Designing a minibinder against an Araneus ventricosus RNA-directed DNA polymerase

The surface this binder covered was built from several helices, a few strands and the loops between them, with many arginines and lysines set among aromatic and aliphatic side chains. It belongs to an RNA-directed DNA polymerase from the spider Araneus ventricosus, and the sequence used may be a single domain of that protein.

Target sequence: MTTEDTWSVSEIQKAQLEDPDIRPILEKKLKLADRPSREEIAQESPATKRYWTLWDSLYLKDGVLYRKWESDDGRSCRWQLILPKSRIQAVLQETHDSASGGHFGVMKTLRRTREQYYWDRLHASDVVYRVQRSRNASQKLFTLIC

Starting 63-residue minibinder: MEELLKEIEKAIKREIKKGYKEYERVKEDGEADDYMLAYLKNELKDKIKIAVFDAIEEYEKKQ

This is the structural model for those sequences.
Amino acid sequence: MTTEDTWSVSEIQKAQLEDPDIRPILEKKLKLADRPSREEIAQESPATKRYWTLWDSLYLKDGVLYRKWESDDGRSCRWQLILPKSRIQAVLQETHDSASGGHFGVMKTLRRTREQYYWDRLHASDVVYRVQRSRNASQKLFTLIC
Amino acid sequence: MEELLKEIEKAIKREIKKGYKEYERVKEDGEADDYMLAYLKNELKDKIKIAVFDAIEEYEKKQ
């Protein structure tokens, strides 16, 4: 388990602020701003607009942006870190390195990754390409994550 | 307006199909408990919202 060993709250917030797709949303949340209108975000990247669509599910915890989801009956709740692009490769690497014990170990590792992180996956082709190129064995794991 | 509604329906159908495939993967892997089903429902709700927004944006660019 190495992901928490490398990331403090301040490091995560800095990485989110450095992500051009997350930063506009994070800055507005930090200022306690109301949801921007569509016109106010019209010039932002497609990824920023997709995060904006989720505005009511996005919350700050210790200055870090998370996505909250709740079950329909309110009995289950999860906080997923909004993962900046600079950290996606590290999370995929950790998921791959932690996948052990055959099929069951892989599935448990994938579940933990899905529970901990959210990121805009419409640009996943660049991430998929880099994971496949950096790892001959990682294609199966990527298919299971995506 | 009818063209926009057709594009929205297409986007929703696409996301539901993707959600069904993800549910089948989770079920095949033996992880389809109540928690995981609630998680997948929330994922689908949010993906549908995003897909509808994208369809509206694409339609408005053509106007």
């Amino acid at each position: 388990m190495t992901t928490e060993d490398t990331w403090s709250v301040s490091e995560i917030q800095k990485a989110q602020l450095e992500d051009p797709d997350i930063r506009p949303i994070l800055e507005k949340k930090l200022k306690l701003a109301d949801r921007p209108s569509r016109e106010e975000i019209a010039q932002e990247s497609p990824a920023t607009k997709r995060y904006w669509t989720l505005w009511d599910s996005l919350y700050l915890k210790d200055g870090v942006l998370y996505r909250k989801w709740e079950s329909d009956d309110g009995r289950s709740c999860r906080w997923q870190l909004i993962l900046p692009k600079s950290r996606i490769q590290a999370v995929l690497q950790e998921t791959h390195d932690s996948a052990s014990g055959g099929h069951f170990g892989v599935m448990k590792t994938l579940r933990r990754t899905r529970e901990q992180y959210y990121w805009d996956r419409l640009h996943a082709s660049d991430v998929v390409y880099r994971v496949q190129r950096s790892r001959n064995a990682s294609q199966k794991l990527f298919t299971l994550i995506c | 307006m009818e063209e926009l509604l057709k594009e929205i329906e297409k986007a929703i159908k696409r996301e539901i199909k993707k959600g069904y495939k993800e549910y089948e993967r989770v079920k095949e892997d033996g992880e389809a408990d109540d928690y995981m089903l609630a998680y997948l429902k929330n994922e689908l709700k949010d993906k549908i919202k995003i897909a509808v927004f994208d369809a509206i944006e694409e339609y408005e660019k053509k106007q």

Every structure and binding outcome here came from a prediction, and none was measured. In the starting model, the binder's second helix made most of the contact, reaching from target W69 and R78 past L54 to R38 and K49. Its first helix and the connecting loop met target M107, R111 and R114. Each round put one or more substitutions into the working design, meaning the best binder found up to that point.

1. R25M replaced a first-helix arginine that only grazed target T143 and C146. The predicted verdict was greatly improved binding, and this became the working design. The methionine rested against target T143, and its neighbours rearranged: binder V26 and D29 engaged target R111, binder D33 let go of it, and binder E31 moved from target M107 to K108. Removing a positive charge near such a basic surface probably helped, as may the added nonpolar contact.

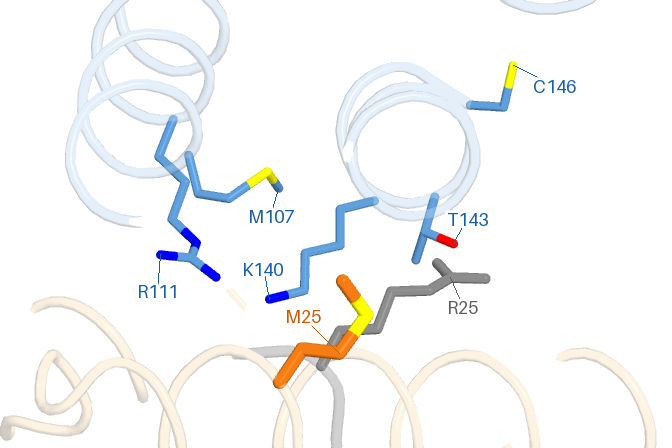
R25M, with the old side chain in gray, the new one in orange, and target M107, R111, K140, T143 and C146 in blue. Here and below, any dashes link polar atoms that lie close in one sampled model; the text follows the consensus of the predictions, so the two can differ.

2. V26Y+Y35K+I50K changed both helices. Binder V26 had touched target R111, Y35 had lain against target W69, S76 and E115 while hydrogen bonding to R78, and I50 had covered target R50 and L54. The variant was predicted to perform far worse than the working design and was dropped. It could not be placed reliably on the target, so there were no new contacts to read. Swapping packed side chains for lysines near target arginines was a plausible cause, though the substitutions were not separated here.

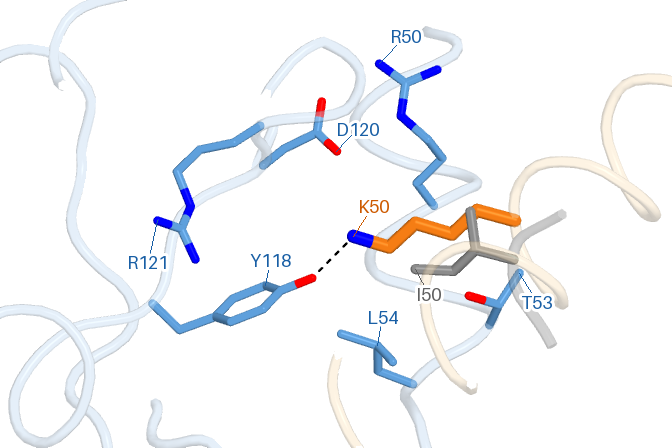
I50K, shown with target R50, T53, L54, Y118, D120 and R121.

3. Y35E removed the same second-helix tyrosine from its place among target W69, S76, R78 and E115. Introducing it lowered the predicted affinity, so Y35 stayed. The glutamate formed a salt bridge with target R78, but the ring's packing was gone. Even a complementary charge seemed a poor trade for a broad aromatic face against the target's tryptophan.

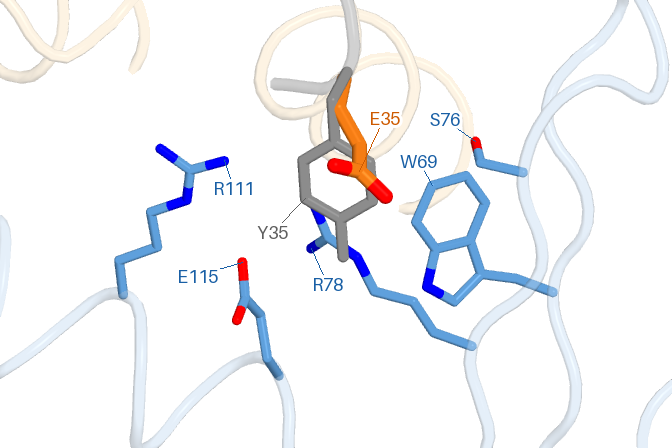
Y35E among target W69, S76, R78, R111 and E115.

4. V26Y, now alone, enlarged the first-helix valine that touched target R111. Versus the working design, it was modelled to bind about equally well and was not adopted. The tyrosine reached target M107 as well as R111, and binder M25, D29 and E31 also closed on M107, but D29 lost its salt bridge to target R111. The extra packing and the lost charge pair may have cancelled out.

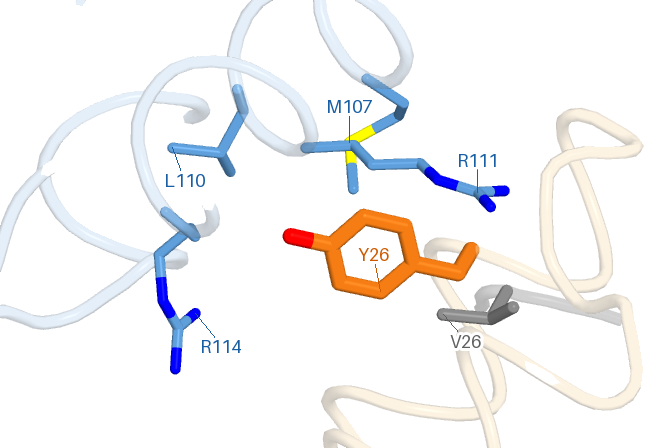
V26Y beside target M107, L110, R111 and R114.

5. D29A trimmed a first-helix aspartate that lay against target F104 and formed a salt bridge with R111. In the prediction it seemed to hurt binding, and the working design kept D29. The alanine touched target M107 instead. Binder D33 picked up a salt bridge to target R111, while binder V26 lost contact with that arginine. With only a valine at position 26, the new arrangement apparently could not make up for the aspartate.

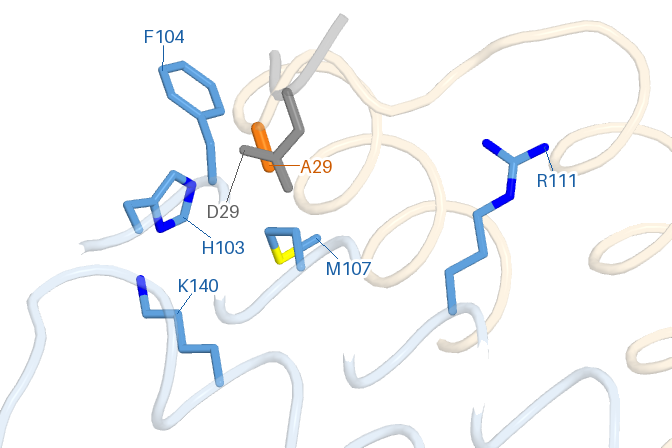
D29A, with target H103, F104, M107, R111 and K140.

6. V26Y+D29A+D54E combined the previous two substitutions, both facing target R111, with a longer acid in place of second-helix D54, which touched target R50. The computed verdict was improved binding, and all three were carried forward. Binder Y26 lay on target M107 and R111 and hydrogen bonded to R114, while binder A29 also met M107. Binder E54 formed a salt bridge with target R50, although binder E57 lost its own with R38. The small alanine may have let the tyrosine settle, or the glutamate's reach may have supplied the gain. This round could not tell those apart.

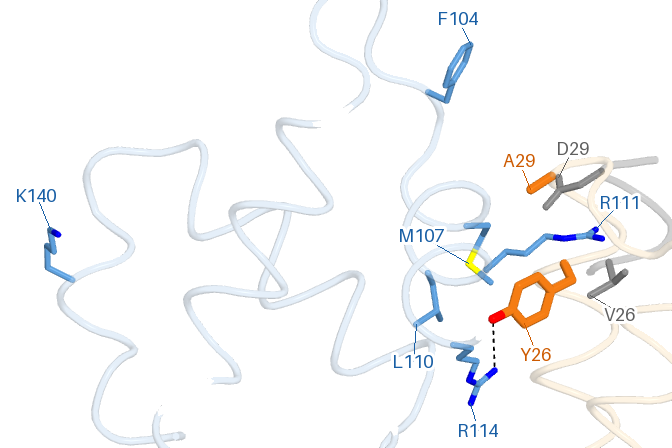
V26Y+A29 from D29A, shown with target F104, M107, L110, R111 and R114.

7. E31M changed a loop glutamate that touched target K108 and held R111 through a salt bridge and a backbone hydrogen bond. The variant was predicted to perform on par with the working design, so E31 remained. The methionine spread over target M107, K108 and R111, while binder Y26 and N42 lost hydrogen bonds and Y39 gained one. Lysine and arginine have long hydrocarbon stems, and packing along them may have offset the lost polar contacts.

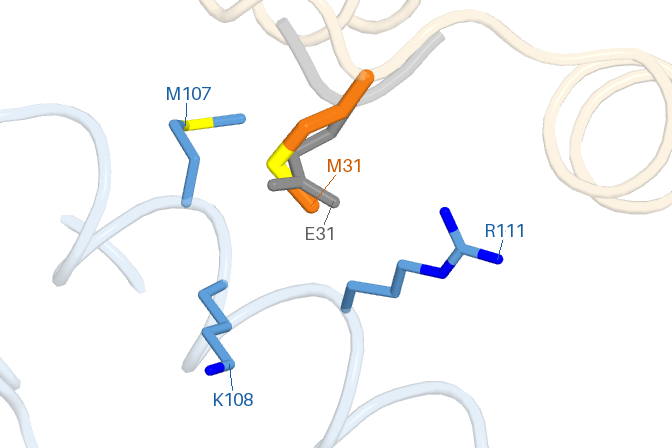
E31M next to target M107, K108 and R111.

8. K18R replaced a first-helix lysine that had no lasting contact with the target. It raised the expected affinity and joined the working design. The arginine lay against target H123 and hydrogen bonded to it. Elsewhere, binder Y35 gained packing on target E115, and binder Y39 on target Q80. The charge was unchanged, so arginine's longer reach and flat guanidinium group were the likely advantage.

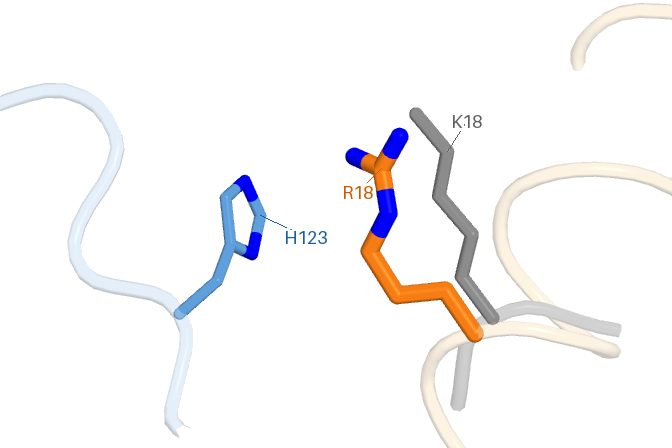
K18R and target H123.

9. Y39D took out a second-helix tyrosine that nestled against target W69, Q80 and R114 and hydrogen bonded to Q80. It was computed to bind worse than the working design and was set aside. The aspartate made salt bridges with target R78 and R114, but neither it nor binder A38 kept contact with target W69. As at binder position 35, aromatic packing appeared to be worth more than new charge pairs.

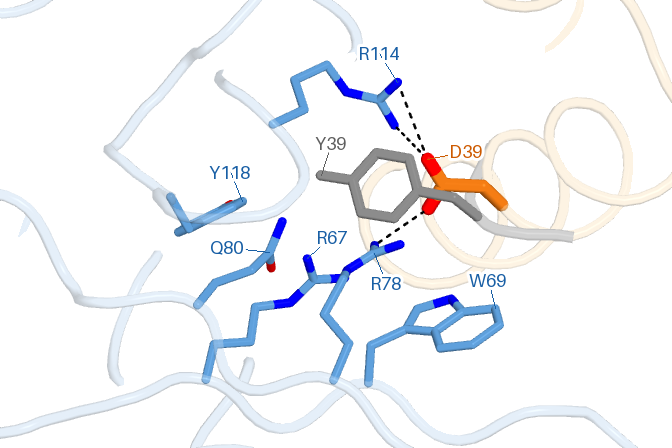
Y39D among target R67, W69, R78, Q80, R114 and Y118.

10. E28D+E57R+E60H altered three binder glutamates. E28, in the first helix, had just brushed target F104, while E57 and E60, in the second, had formed salt bridges with target K49 and R38 respectively. The combination seemed to hurt predicted binding severely and was discarded. No dependable bound arrangement emerged. Placing an arginine opposite target K49 and R38 while removing both acids there may have caused repulsion, but no single substitution could be blamed.

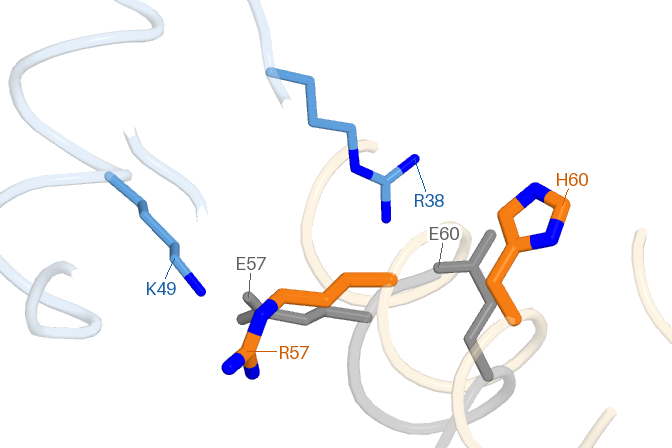
E57R+E60H, with target R38 and K49.

11. E60D shortened the acid that paired with target R38, near the end of the second helix. The modelled verdict was essentially unchanged binding, and E60 was retained. The aspartate still formed the salt bridge, which suggested that the flexible target arginine could accommodate either length.

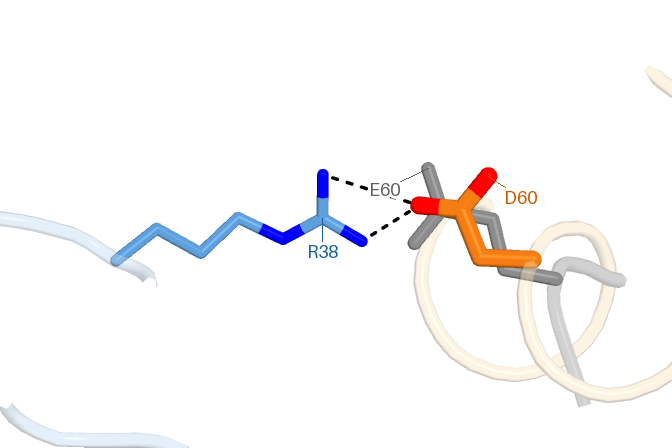
E60D beside target R38.

12. E60I put a nonpolar side chain in place of that same partner of target R38. Its predicted performance was about level with the working design, which stayed as it was. The isoleucine hardly reached target R38, but binder E57 took over the salt bridge. The charge at position 60 therefore looked dispensable.

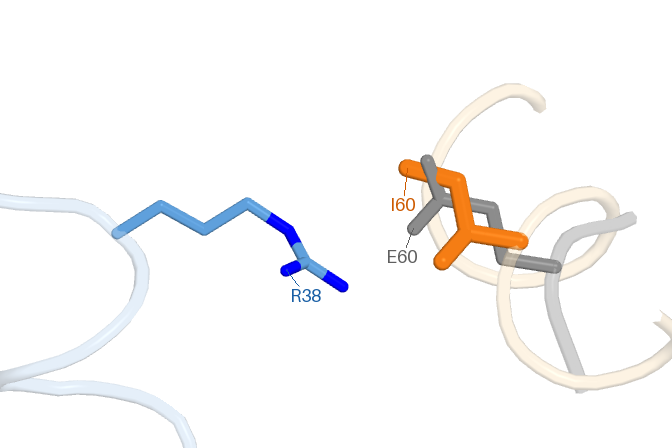
E60I beside target R38.

13. Y26V restored the original valine, removing the ring that covered target M107 and R111 and hydrogen bonded to R114. The reversal lowered the computed affinity, so Y26 was kept. The valine touched only target M107, and packing was also lost between binder R18 and target H123, and between binder M25 and target A124 and S125. The tyrosine thus seemed to help seat the first helix. Since it had made little difference in round 4, its value apparently depended on other substitutions, possibly the nearby D29A.

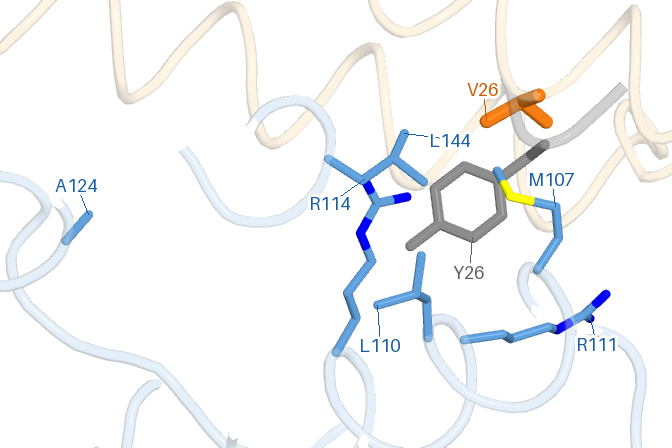
Y26V, with target M107, L110, R111, R114, A124 and L144.

14. D46A removed an aspartate in the middle of the second helix that touched target L54 and formed a salt bridge with R67. It was predicted to bind worse than the working design and was not kept. The alanine made only faint contact with either residue. Binder E43 paired with target R67 instead, but binder K47 came close to the like-charged target R114, and binder M25, Y35 and Y39 each lost some packing. The aspartate may have helped hold the helix in register.

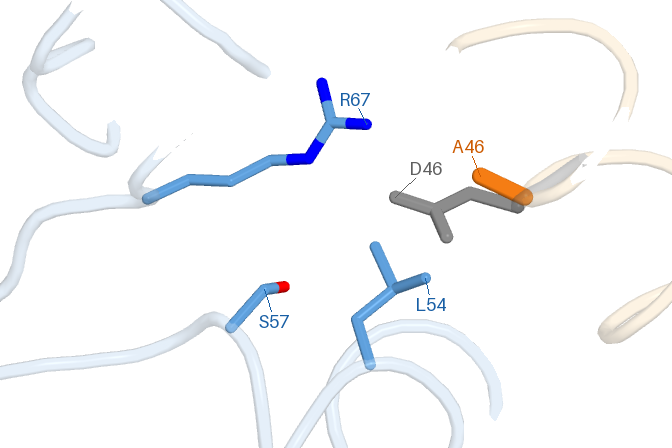
D46A near target L54, S57 and R67.

15. K47Q+E57W+E60L replaced three charged second-helix residues. K47 had touched target H123, and E57 and E60 had paired with target K49 and R38. Together, the substitutions seemed not to matter for predicted binding, and none was adopted. Binder Q47 hydrogen bonded to target Y118, W57 lay across target R38, K49 and W52, and L60 leaned on target R38. These gains may have balanced the loss of the salt bridges and of hydrogen bonds from binder N42.

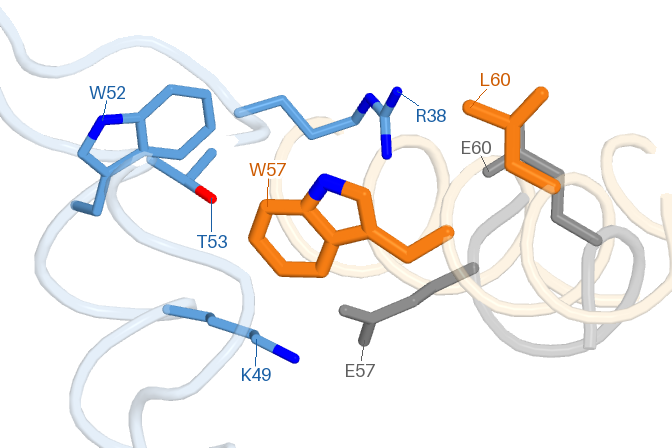
E57W+E60L, with target R38, K49, W52 and T53.

16. K21R+M25K+I56L changed binder K21 and I56, which skimmed target S125 and R38 respectively, and M25, which by now sat among target M107, A124, S125 and V128. The predicted verdict was reduced binding, and the working design stood. Binder R21 and L56 made no stable contact, and K25 touched only target M107. Putting a positive charge back at position 25 was the likeliest cause, in keeping with round 1, although it was not isolated.

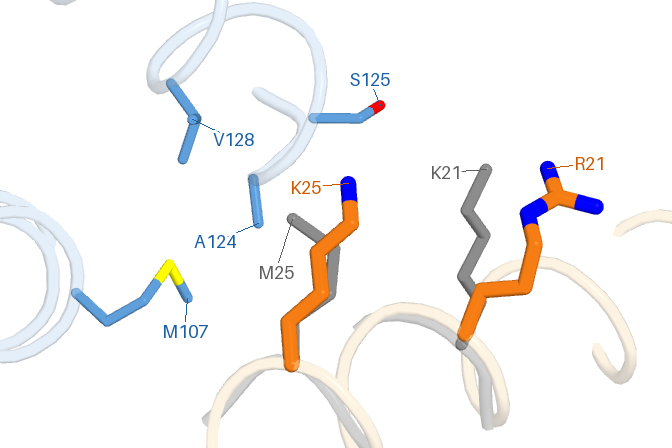
M25K+K21R, with target M107, A124, S125 and V128.

The best design overall was the one from round 8, carrying K18R+R25M+V26Y+D29A+D54E. It was predicted to bind far better than the start, and its interface was modelled with confidence.

Final sequence: MEELLKEIEKAIKREIKRGYKEYEMYKEAGEADDYMLAYLKNELKDKIKIAVFEAIEEYEKKQ

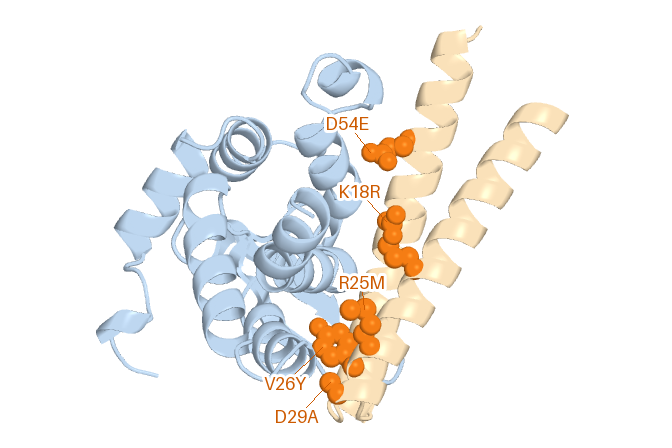
The whole final complex, with the target in pale blue, the binder in pale orange and the side chains that differ from the start as orange spheres.

On the binder's first helix, the predictions favored methionine at 25 against target M107, A124 and V128, and arginine at 18 to reach target H123. They also favored tyrosine at 26, alanine at 29 and glutamate at 54 as a set. Alone, the tyrosine was neutral and the alanine unfavorable, and the glutamate was never tested separately.

On the second helix, they favored tyrosines at 35 and 39 around target W69, and aspartate at 46 facing target R67. Binder I50 on target L54 and binder F53 on target W52 supplied further nonpolar packing, though neither was varied alone. Binder positions 31 and 60 accepted acidic or nonpolar side chains, as did 57 within a combination.

The changes to avoid were trading either second-helix tyrosine for an acid, stripping the acid from 46 and placing a positive charge at 25. Positive charges at 35, 50 and 57 also looked risky, though they appeared only in combinations. Basic as this surface was, the predictions favored keeping its aromatic and nonpolar patches covered, with acids placed where they could reach an arginine without giving up that packing.